Reading a Binder Interface: Substitutions Against a Paenibacillus PEGA Domain-Containing Protein

The surface covered by this binder is mostly greasy, built from helices and the loops beside them, with a few charged side chains at one side. It belongs to a PEGA domain-containing protein from Paenibacillus, and the sequence below may be only one domain of it.

Target sequence: MNSQSLLELKRLSQFVNKLRDFKIIINDSEVGIIKDGNIKEIRLEPGEYEIYLKIDWCRSNKYRFTISENEKIKLECGSPLTGSRIIIPFLIFFYISIGKNRYLYIKKNND

The binder is a minibinder of 68 residues, and its first two helices do the work.

Starting binder sequence: PPEEEIDEKIEALIKFLIDHIIALILKLKADGGGPLTKIIIRNIILHSIILLIVIPYYIYRKRKRKQQ

Computed backbone of the complex, before any changes:
Amino acid sequence: MNSQSLLELKRLSQFVNKLRDFKIIINDSEVGIIKDGNIKEIRLEPGEYEIYLKIDWCRSNKYRFTISENEKIKLECGSPLTGSRIIIPFLIFFYISIGKNRYLYIKKNND
Amino acid sequence: PPEEEIDEKIEALIKFLIDHIIALILKLKADGGGPLTKIIIRNIILHSIILLIVIPYYIYRKRKRKQQ
Repeated sequence: MNSQSLLELKRLSQFVNKLRDFKIIINDSEVGIIKDGNIKEIRLEPGEYEIYLKIDWCRSNKYRFTISENEKIKLECGSPLTGSRIIIPFLIFFYISIGKNRYLYIKKNND
Repeated sequence: PPEEEIDEKIEALIKFLIDHIIALILKLKADGGGPLTKIIIRNIILHSIILLIVIPYYIYRKRKRKQQ
């Protein structure tokens, strides 16, 4: 099957995690990594998928989508620990413990 | 839980701390001289003190495990 269906994942350039790679997990399999500020395109067969990002024991929310033949889906990922939040003392310890499954985010990119 | 698993988690914690301190330094470069400068510097110092405690502890644990 010659599929032209593409998943475009954009990782925002941020101060946090700049030197660390996010592992890309699709349907519970690691399919690659994405570096700070980069865009990754992943060719997929039409179907239903679940994607999330992982770093050590932390991850993003899980995002479910369906992709059709010749469809391009655009997603964005990054860290919610940005802007003014970075100056809150010890907030990093909350995100790597209680908030570990929301250490990163992934959402639809409507740009 | 095995001592090896604990050491791996401490190593990852060190990586999270280093990355956070770097992010604070970048924030200071971007916003230096602004109203939040002292708060950012204090946070860098506080997280650096934690790192200075955790790294020697990690090294001590790894050395002690290898002697057994």

Helix 1 of the binder ran past three regions of the target: the loop holding F15, V16, N17, K18 and R20, the loop holding D56 and W57, and the helical residues I86, I92, F93 and I96. Helix 2 of the binder lay over I87, P89, F90 and F93. Structures and outcomes here are all computed; no binding was measured. Each trial changed the best design so far, called the parent.

Trial 1 made two substitutions, L to N at position 36, in the loop before helix 2, and I to K at position 39, near the start of that helix. The pair was predicted to be advantageous, and both were carried forward. In the parent, L36 and I39 of the binder both touched the target's I87, and N36 and K39 still did. The contacts therefore don't explain the gain. They show only that polar or charged side chains could replace greasy ones here without losing I87, and the trial can't say which substitution helped.

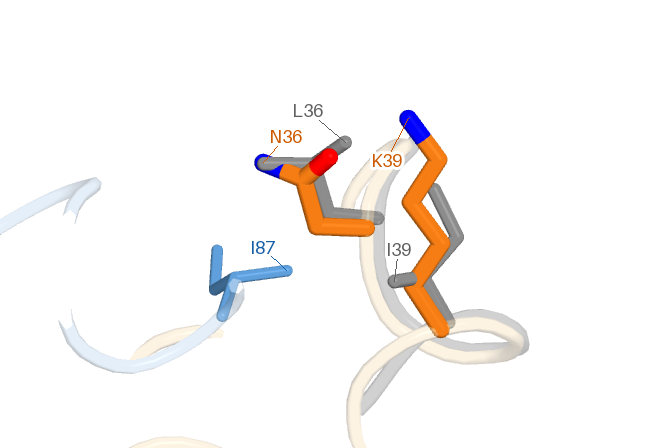
L36N and I39K, with the old side chains in gray, the new ones in orange and the target's I87 in blue. These views use one predicted model apiece and draw its polar contacts as dashes; the text goes by what most predictions agree on, which may be fewer bonds.

Trial 2 was a single substitution, N to S at position 43, in helix 2. The new design was expected to be a stronger binder, and S43 joined the parent. N43 had hydrogen-bonded to the backbone of the target's I87 and rested against P89. S43 kept the hydrogen bond but gave up P89. Elsewhere, the binder's L13 gained F93, and H20 gained I86 along with a hydrogen bond to its backbone, while K39 lost I87. Perhaps the smaller serine kept the useful polar group with less bulk.

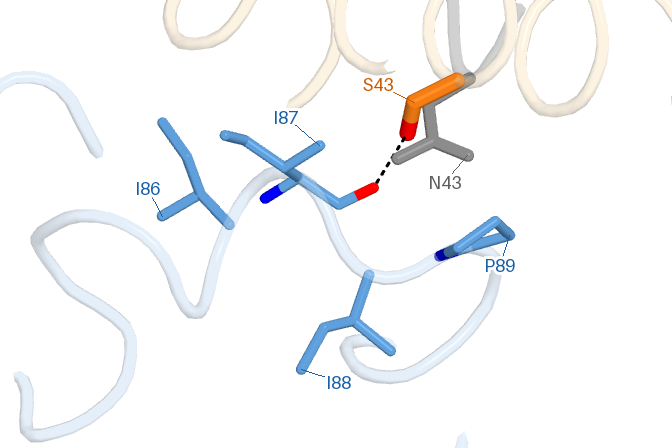
N43S beside the target's I86, I87, I88 and P89.

Trial 3 paired A to V at position 12 with L to I at position 26, both in helix 1. The modelled interaction got weaker, and the parent stayed as it was. V12 touched the target's D56 and W57, just as A12 had. I26 kept F15 but lost K18. Nearby, the binder's D19 formed a salt bridge with R20 but lost its hydrogen bond to the backbone of N17, K15 let go of R20, and F16 let go of W57. These shifts are in keeping with a weaker fit, but they can't be assigned to one substitution.

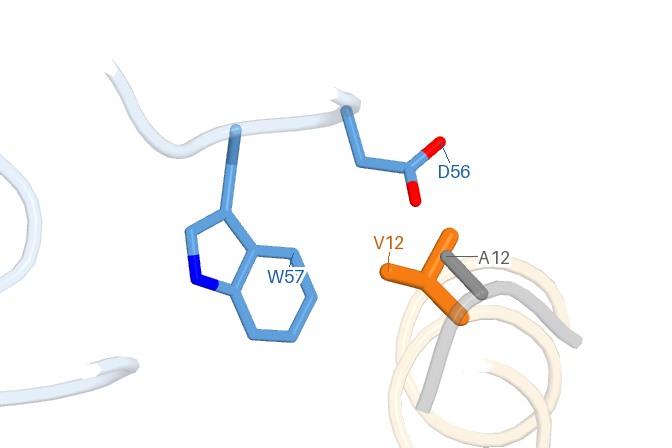
A12V beside the target's D56 and W57.

Trial 4 put W in place of D at position 19, in helix 1. This was predicted to destabilize the complex by a large margin, so D19 stayed. The aspartate had hydrogen-bonded to the backbone of the target's N17 and K18 and sat against N17 and R20. W19 touched L19 and R20 instead, without those hydrogen bonds. The binder's K15 gained a salt bridge with D56 but lost R20, K9 lost W57, and A12 lost D56. A plausible reason is size: tryptophan is far larger than aspartate and may have disturbed its neighbours.

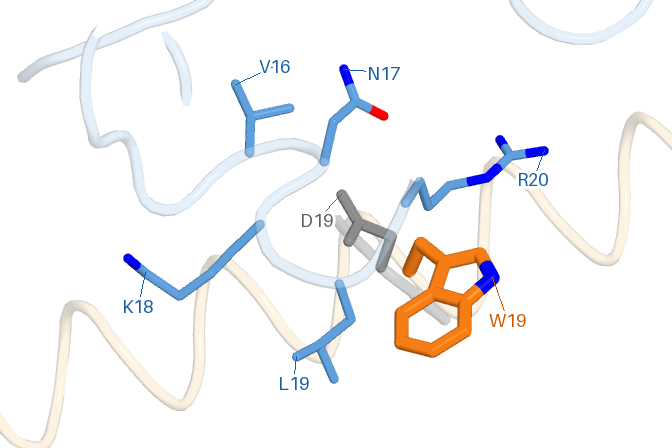
D19W beside the target's V16, N17, K18, L19 and R20.

Trial 5 combined A to I at position 30, near the end of helix 1, with I to Y at position 50, in helix 2. The pair was predicted to be tolerated, with the outcome about level with the parent, which was kept. I30 touched the target's F15, as A30 had. At position 50 the contact moved from F90 to F93, from one aromatic residue to another. That swap may be why little changed, though two opposing effects could also have cancelled.

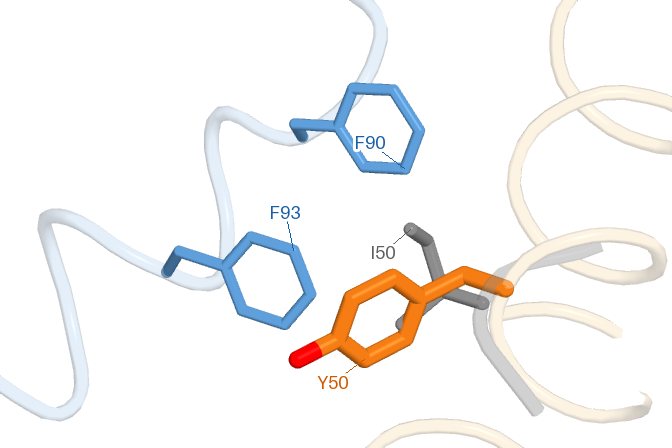
I50Y beside the target's F90 and F93.

Trial 6 returned to position 19 with D to Y, together with L to I at position 17, also in helix 1. The design was expected to be a stronger binder, and both substitutions were carried forward. I17 kept the parent's contact with the target's F93. Y19 gave up the aspartate's hydrogen bonds to the backbone of N17 and K18 and touched L19 and R20, the same residues W19 had reached. The binder's I22 gained L19, while K9 lost W57 and K15 lost R20. Tyrosine is smaller than tryptophan and has a polar hydroxyl, which may suit this mixed site better. Still, position 17 changed too, so Y19 can't take sole credit.

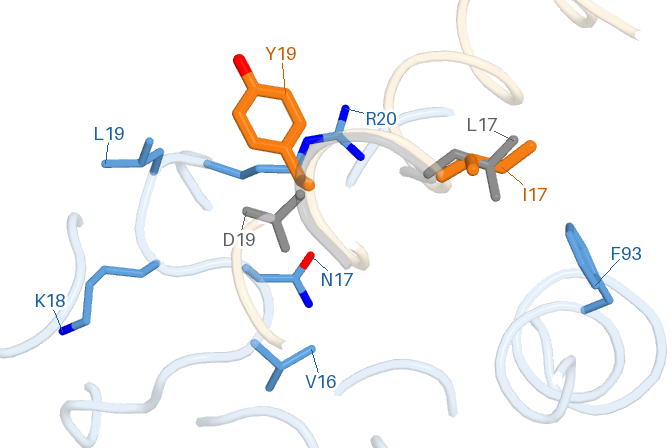
D19Y and L17I beside the target's V16, N17, K18, L19, R20 and F93.

Trial 7 changed S to T at position 43, in helix 2. It made almost no predicted difference, and S43 stayed in the parent. T43 kept both the contact with the target's I87 and the hydrogen bond to its backbone. Away from the site, the binder's H47 gained F93 and L26 lost K18. Threonine is serine with an added methyl group, so the shared hydroxyl probably explains the near-equal result.

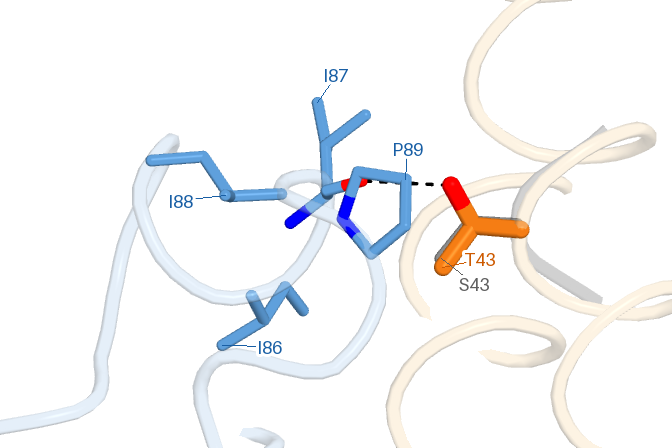
S43T beside the target's I86, I87, I88 and P89.

Trial 8 replaced F with L at position 16, in the middle of helix 1. The modelled interaction got much weaker, and F16 was retained. In the parent, F16 reached the target's I55, D56, W57, C58, I96 and Y103. L16 touched only I92 and I96. Other binder residues lost contacts too: A12 lost D56, L13 lost F93 and L26 lost K18. Since this was the only substitution, the loss belongs to it. Leucine is smaller and has no aromatic ring, which probably left the site poorly filled.

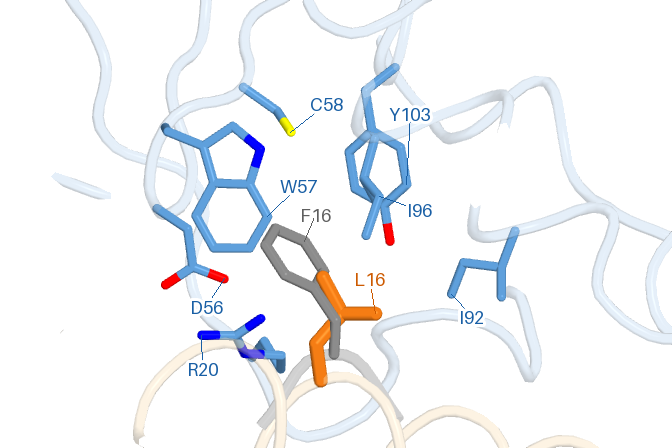
F16L beside the target's R20, D56, W57, C58, I92, I96 and Y103.

Trial 9 made two substitutions in helix 1, H to E at position 20 and L to F at position 26. Together they were predicted to be strongly damaging, and neither was kept. H20 had touched the target's L81, I86 and I92 and hydrogen-bonded to the backbone of I86; E20 kept only I92. F26 held on to F15 and K18. In helix 2, H47 and I50 of the binder gained F93, but S43 lost its hydrogen bond to the backbone of I87 and L46 lost P89. K27, in helix 1, lost I87. A negative charge is a poor match for a greasy patch like L81, I86 and I92, which may account for part of the loss.

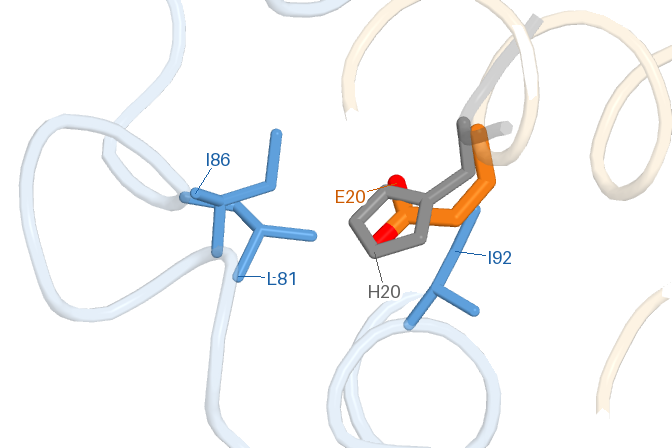
H20E beside the target's L81, I86 and I92.

Trial 10 tried L to H at position 26, in helix 1, with K to R at position 39, in helix 2. The pair was expected to make a weaker binder, and the parent was unchanged. H26 still met the target's F15 but lost K18, and the binder's A23 lost V16. R39 touched I87 more firmly than K39 had, and H47 and I50 gained F93, yet none of this made up the difference. Histidine is more polar than leucine, so it may be a poorer partner for F15.

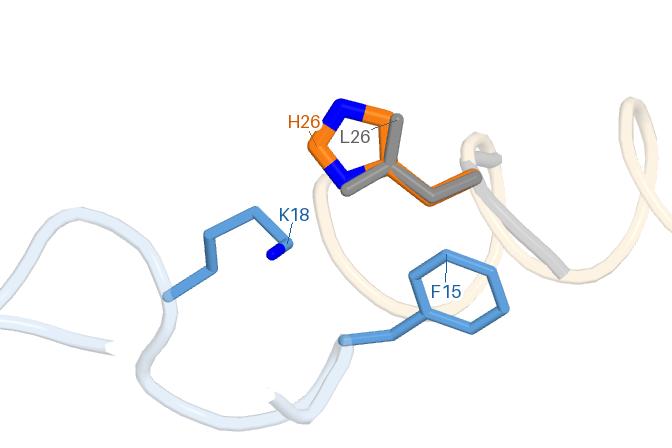
L26H beside the target's F15 and K18.

Trial 11 placed M for H at position 20 and W for A at position 30, both in helix 1. This was predicted to destabilize the complex severely, and both were dropped. The parent's H20 met L81, I86 and I92 of the target and hydrogen-bonded to the backbone of I86, while A30 touched F15. The model gave no dependable placement for the variant, so its new contacts can't be read. Methionine can't supply histidine's side-chain hydrogen bond, which is one possible cause, but the pair was never separated.

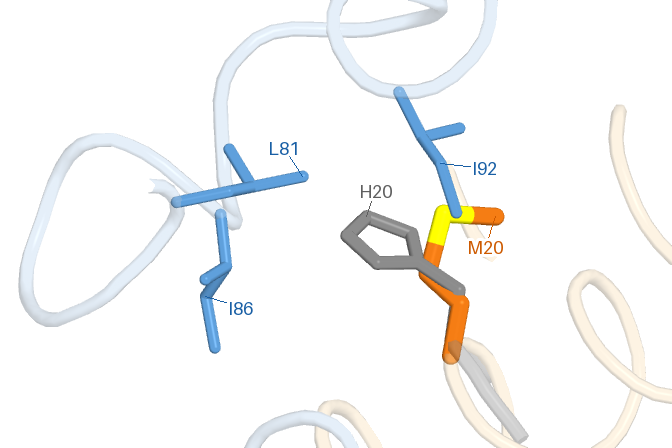
H20M laid onto the earlier design's pose, beside the target's L81, I86 and I92.

Trial 12 changed Y to I at position 19, in helix 1, and H to Y at position 47, in helix 2. The pair was predicted to be highly damaging, so Y19 and H47 remained. Y19 had touched the target's L19 and R20. H47 had touched P89 and F90 and hydrogen-bonded to the backbone of F90. Once again the variant's position on the target was too uncertain to interpret, and nothing shows which substitution did the harm.

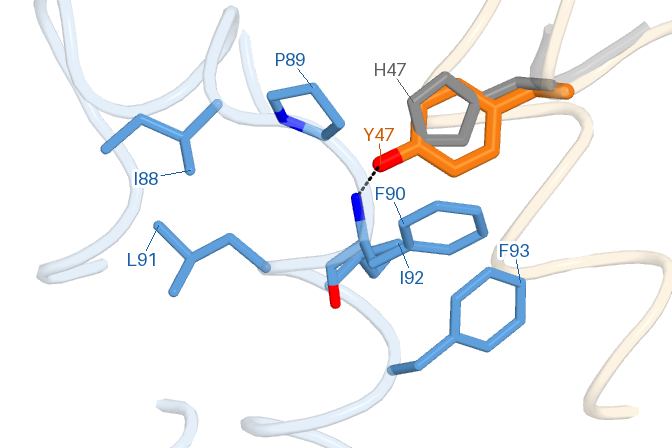
H47Y beside the target's I88, P89, F90, L91, I92 and F93.

Trial 13 substituted A with I at position 23 and K with L at position 27, both in helix 1. The result was expected to be a much weaker binder, and the parent stood. A23 had sat against the target's F15 and V16, and K27 against F15, I86 and I87. No trustworthy pose came out for the new pair. Isoleucine is much bulkier than alanine and may have crowded the spot beside F15 and V16, though K27L could equally be to blame.

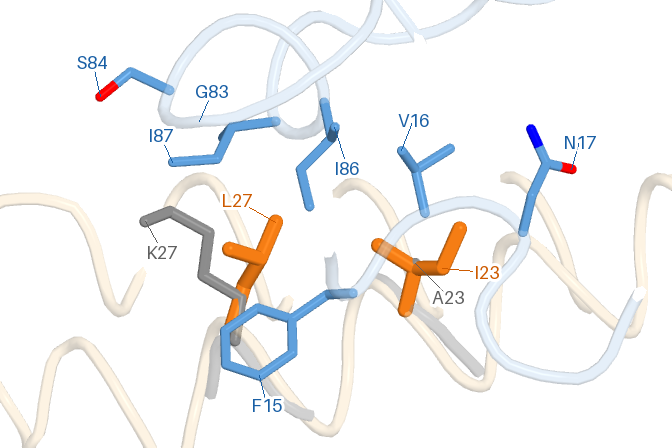
K27L and A23I laid onto the earlier design's pose, beside the target's F15, V16, N17, G83, S84, I86 and I87.

Trial 14 brought in P for K at position 9 and A for L at position 26, both in helix 1. The modelled interaction got weaker, and neither substitution was adopted. Position 9 had only a marginal contact with the target's W57 before and after. A26 kept F15 but lost K18, and the binder's A23 lost V16. Alanine's small side chain probably covers less of this site than leucine's, although a share of the loss may come from position 9.

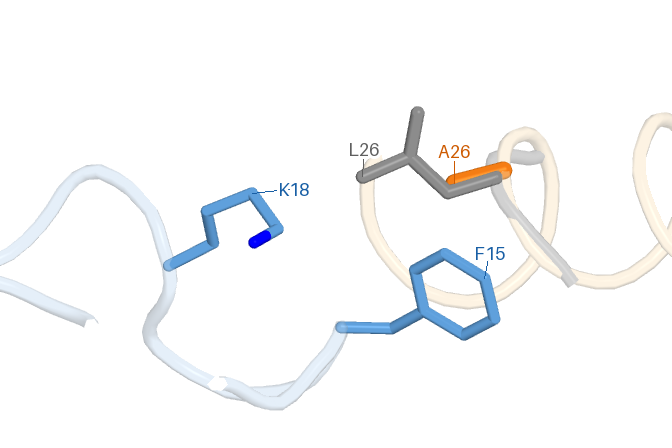
L26A beside the target's F15 and K18.

Trial 15 joined L to H at position 13, in helix 1, with I to F at position 40, in helix 2. The two were predicted to be very damaging together, and the parent was kept. L13 had touched the target's F93, and I40 had touched I87. The variant's pose was unreliable, so what replaced those contacts is unknown. Swapping greasy leucine for more polar histidine beside F93 may have hurt, but I40F remains an equal suspect.

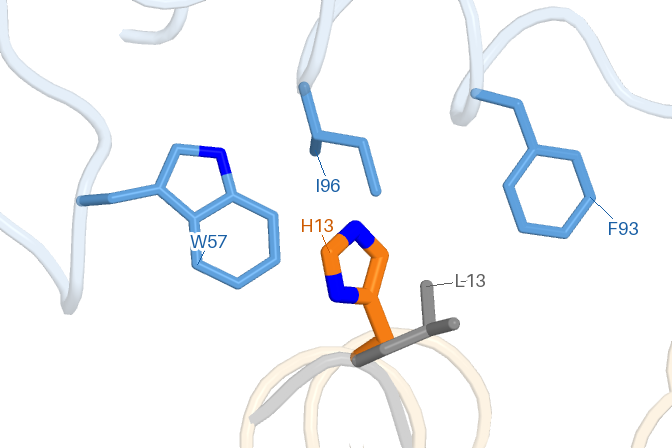
L13H laid onto the earlier design's pose, beside the target's W57, F93 and I96.

Trial 16 came back to position 16, in helix 1, with F to I. It was expected to be a weaker binder, though the drop was smaller than with leucine, and F16 stayed. I16 kept the target's W57 and I96 and gained I92, but lost I55, D56, C58 and Y103. The binder's A12 also lost D56, and I22 lost L19. Like leucine, isoleucine lacks phenylalanine's ring and size, which likely explains the shortfall.

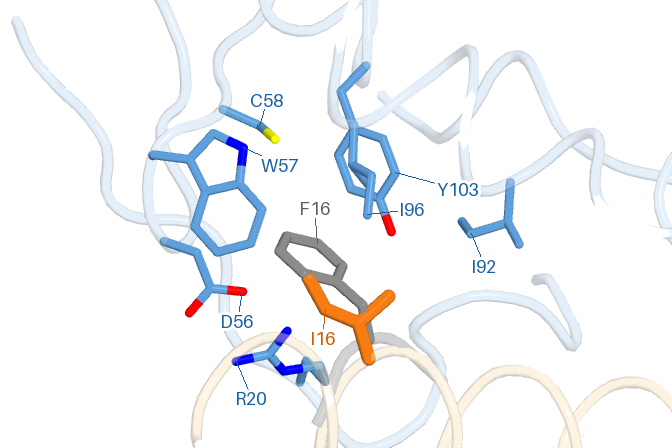
F16I beside the target's R20, D56, W57, C58, I92, I96 and Y103.

Trial 17 set M for L at position 26, in helix 1, and L for S at position 43, in helix 2. The pair was predicted to destabilize the complex strongly, and the parent was unchanged. M26 kept both F15 and K18 of the target. L43 touched I87 and P89 but lost the hydrogen bond to the backbone of I87. The binder's H47 and I50 gained F93, while L13 lost F93 and H20 lost I86 with its hydrogen bond. Leucine has no polar group to replace serine's hydroxyl, a likely part of the problem.

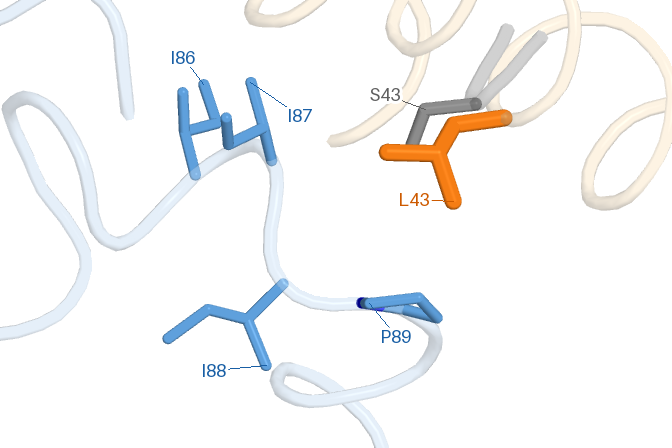
S43L beside the target's I86, I87, I88 and P89.

The best design overall was therefore the parent left by trial 6. It carries L36N, I39K, N43S, L17I and D19Y, and it was predicted to bind far more strongly than the starting design, with a confident modelled interface.

Final binder sequence: PPEEEIDEKIEALIKFIIYHIIALILKLKADGGGPNTKKIIRSIILHSIILLIVIPYYIYRKRKRKQQ

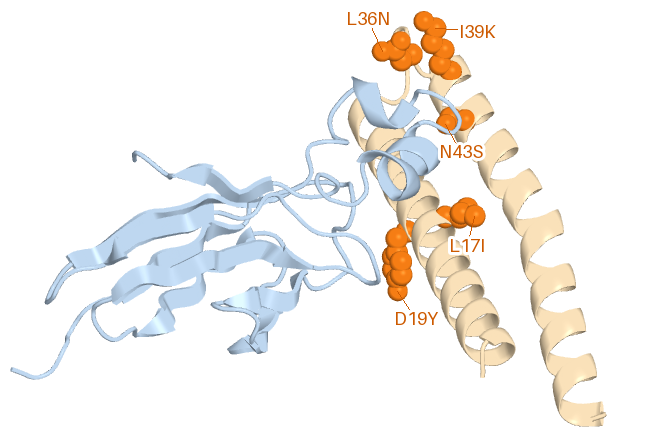
The whole final complex, with the target in pale blue, the binder in pale orange and the side chains that differ from the start as orange spheres.

What does this target want from a binder? The clearest answer is at position 16. The predictions favor phenylalanine there, against I55, D56, W57, C58, I96 and Y103 of the target; leucine and isoleucine, each tested alone, were both predicted to be weaker. Position 43 favors a small side chain that can hydrogen-bond to the backbone of I87. Serine was predicted to improve on asparagine, and threonine about matched serine. Leucine, which lost that bond, came out far worse, though alongside L26M.

Position 19, facing L19 and R20, favors tyrosine, with the caution that it arrived together with L17I. Tryptophan alone did badly, and isoleucine did badly beside H47Y. At position 20, histidine serves the patch of L81, I86 and I92 and bonds to the backbone of I86; glutamate and methionine both appeared in much weaker pairs. At position 26, leucine is the safest choice against F15 and K18, since every pair that replaced it was predicted to be worse, but none tested it alone.

Positions 36 and 39 accept polar or charged side chains near I87, and as a pair these were predicted to help. The predictions give reason to avoid shrinking the aromatic residue at 16, placing tryptophan at 19, or giving up the hydrogen bond at 43. Large side chains at 23 and 30 call for caution rather than a ban: isoleucine at 30 was tolerated alongside I50Y, and the failures at both positions came in pairs. The same doubt covers changes at 13, 27, 40 and 47, which would need testing one at a time.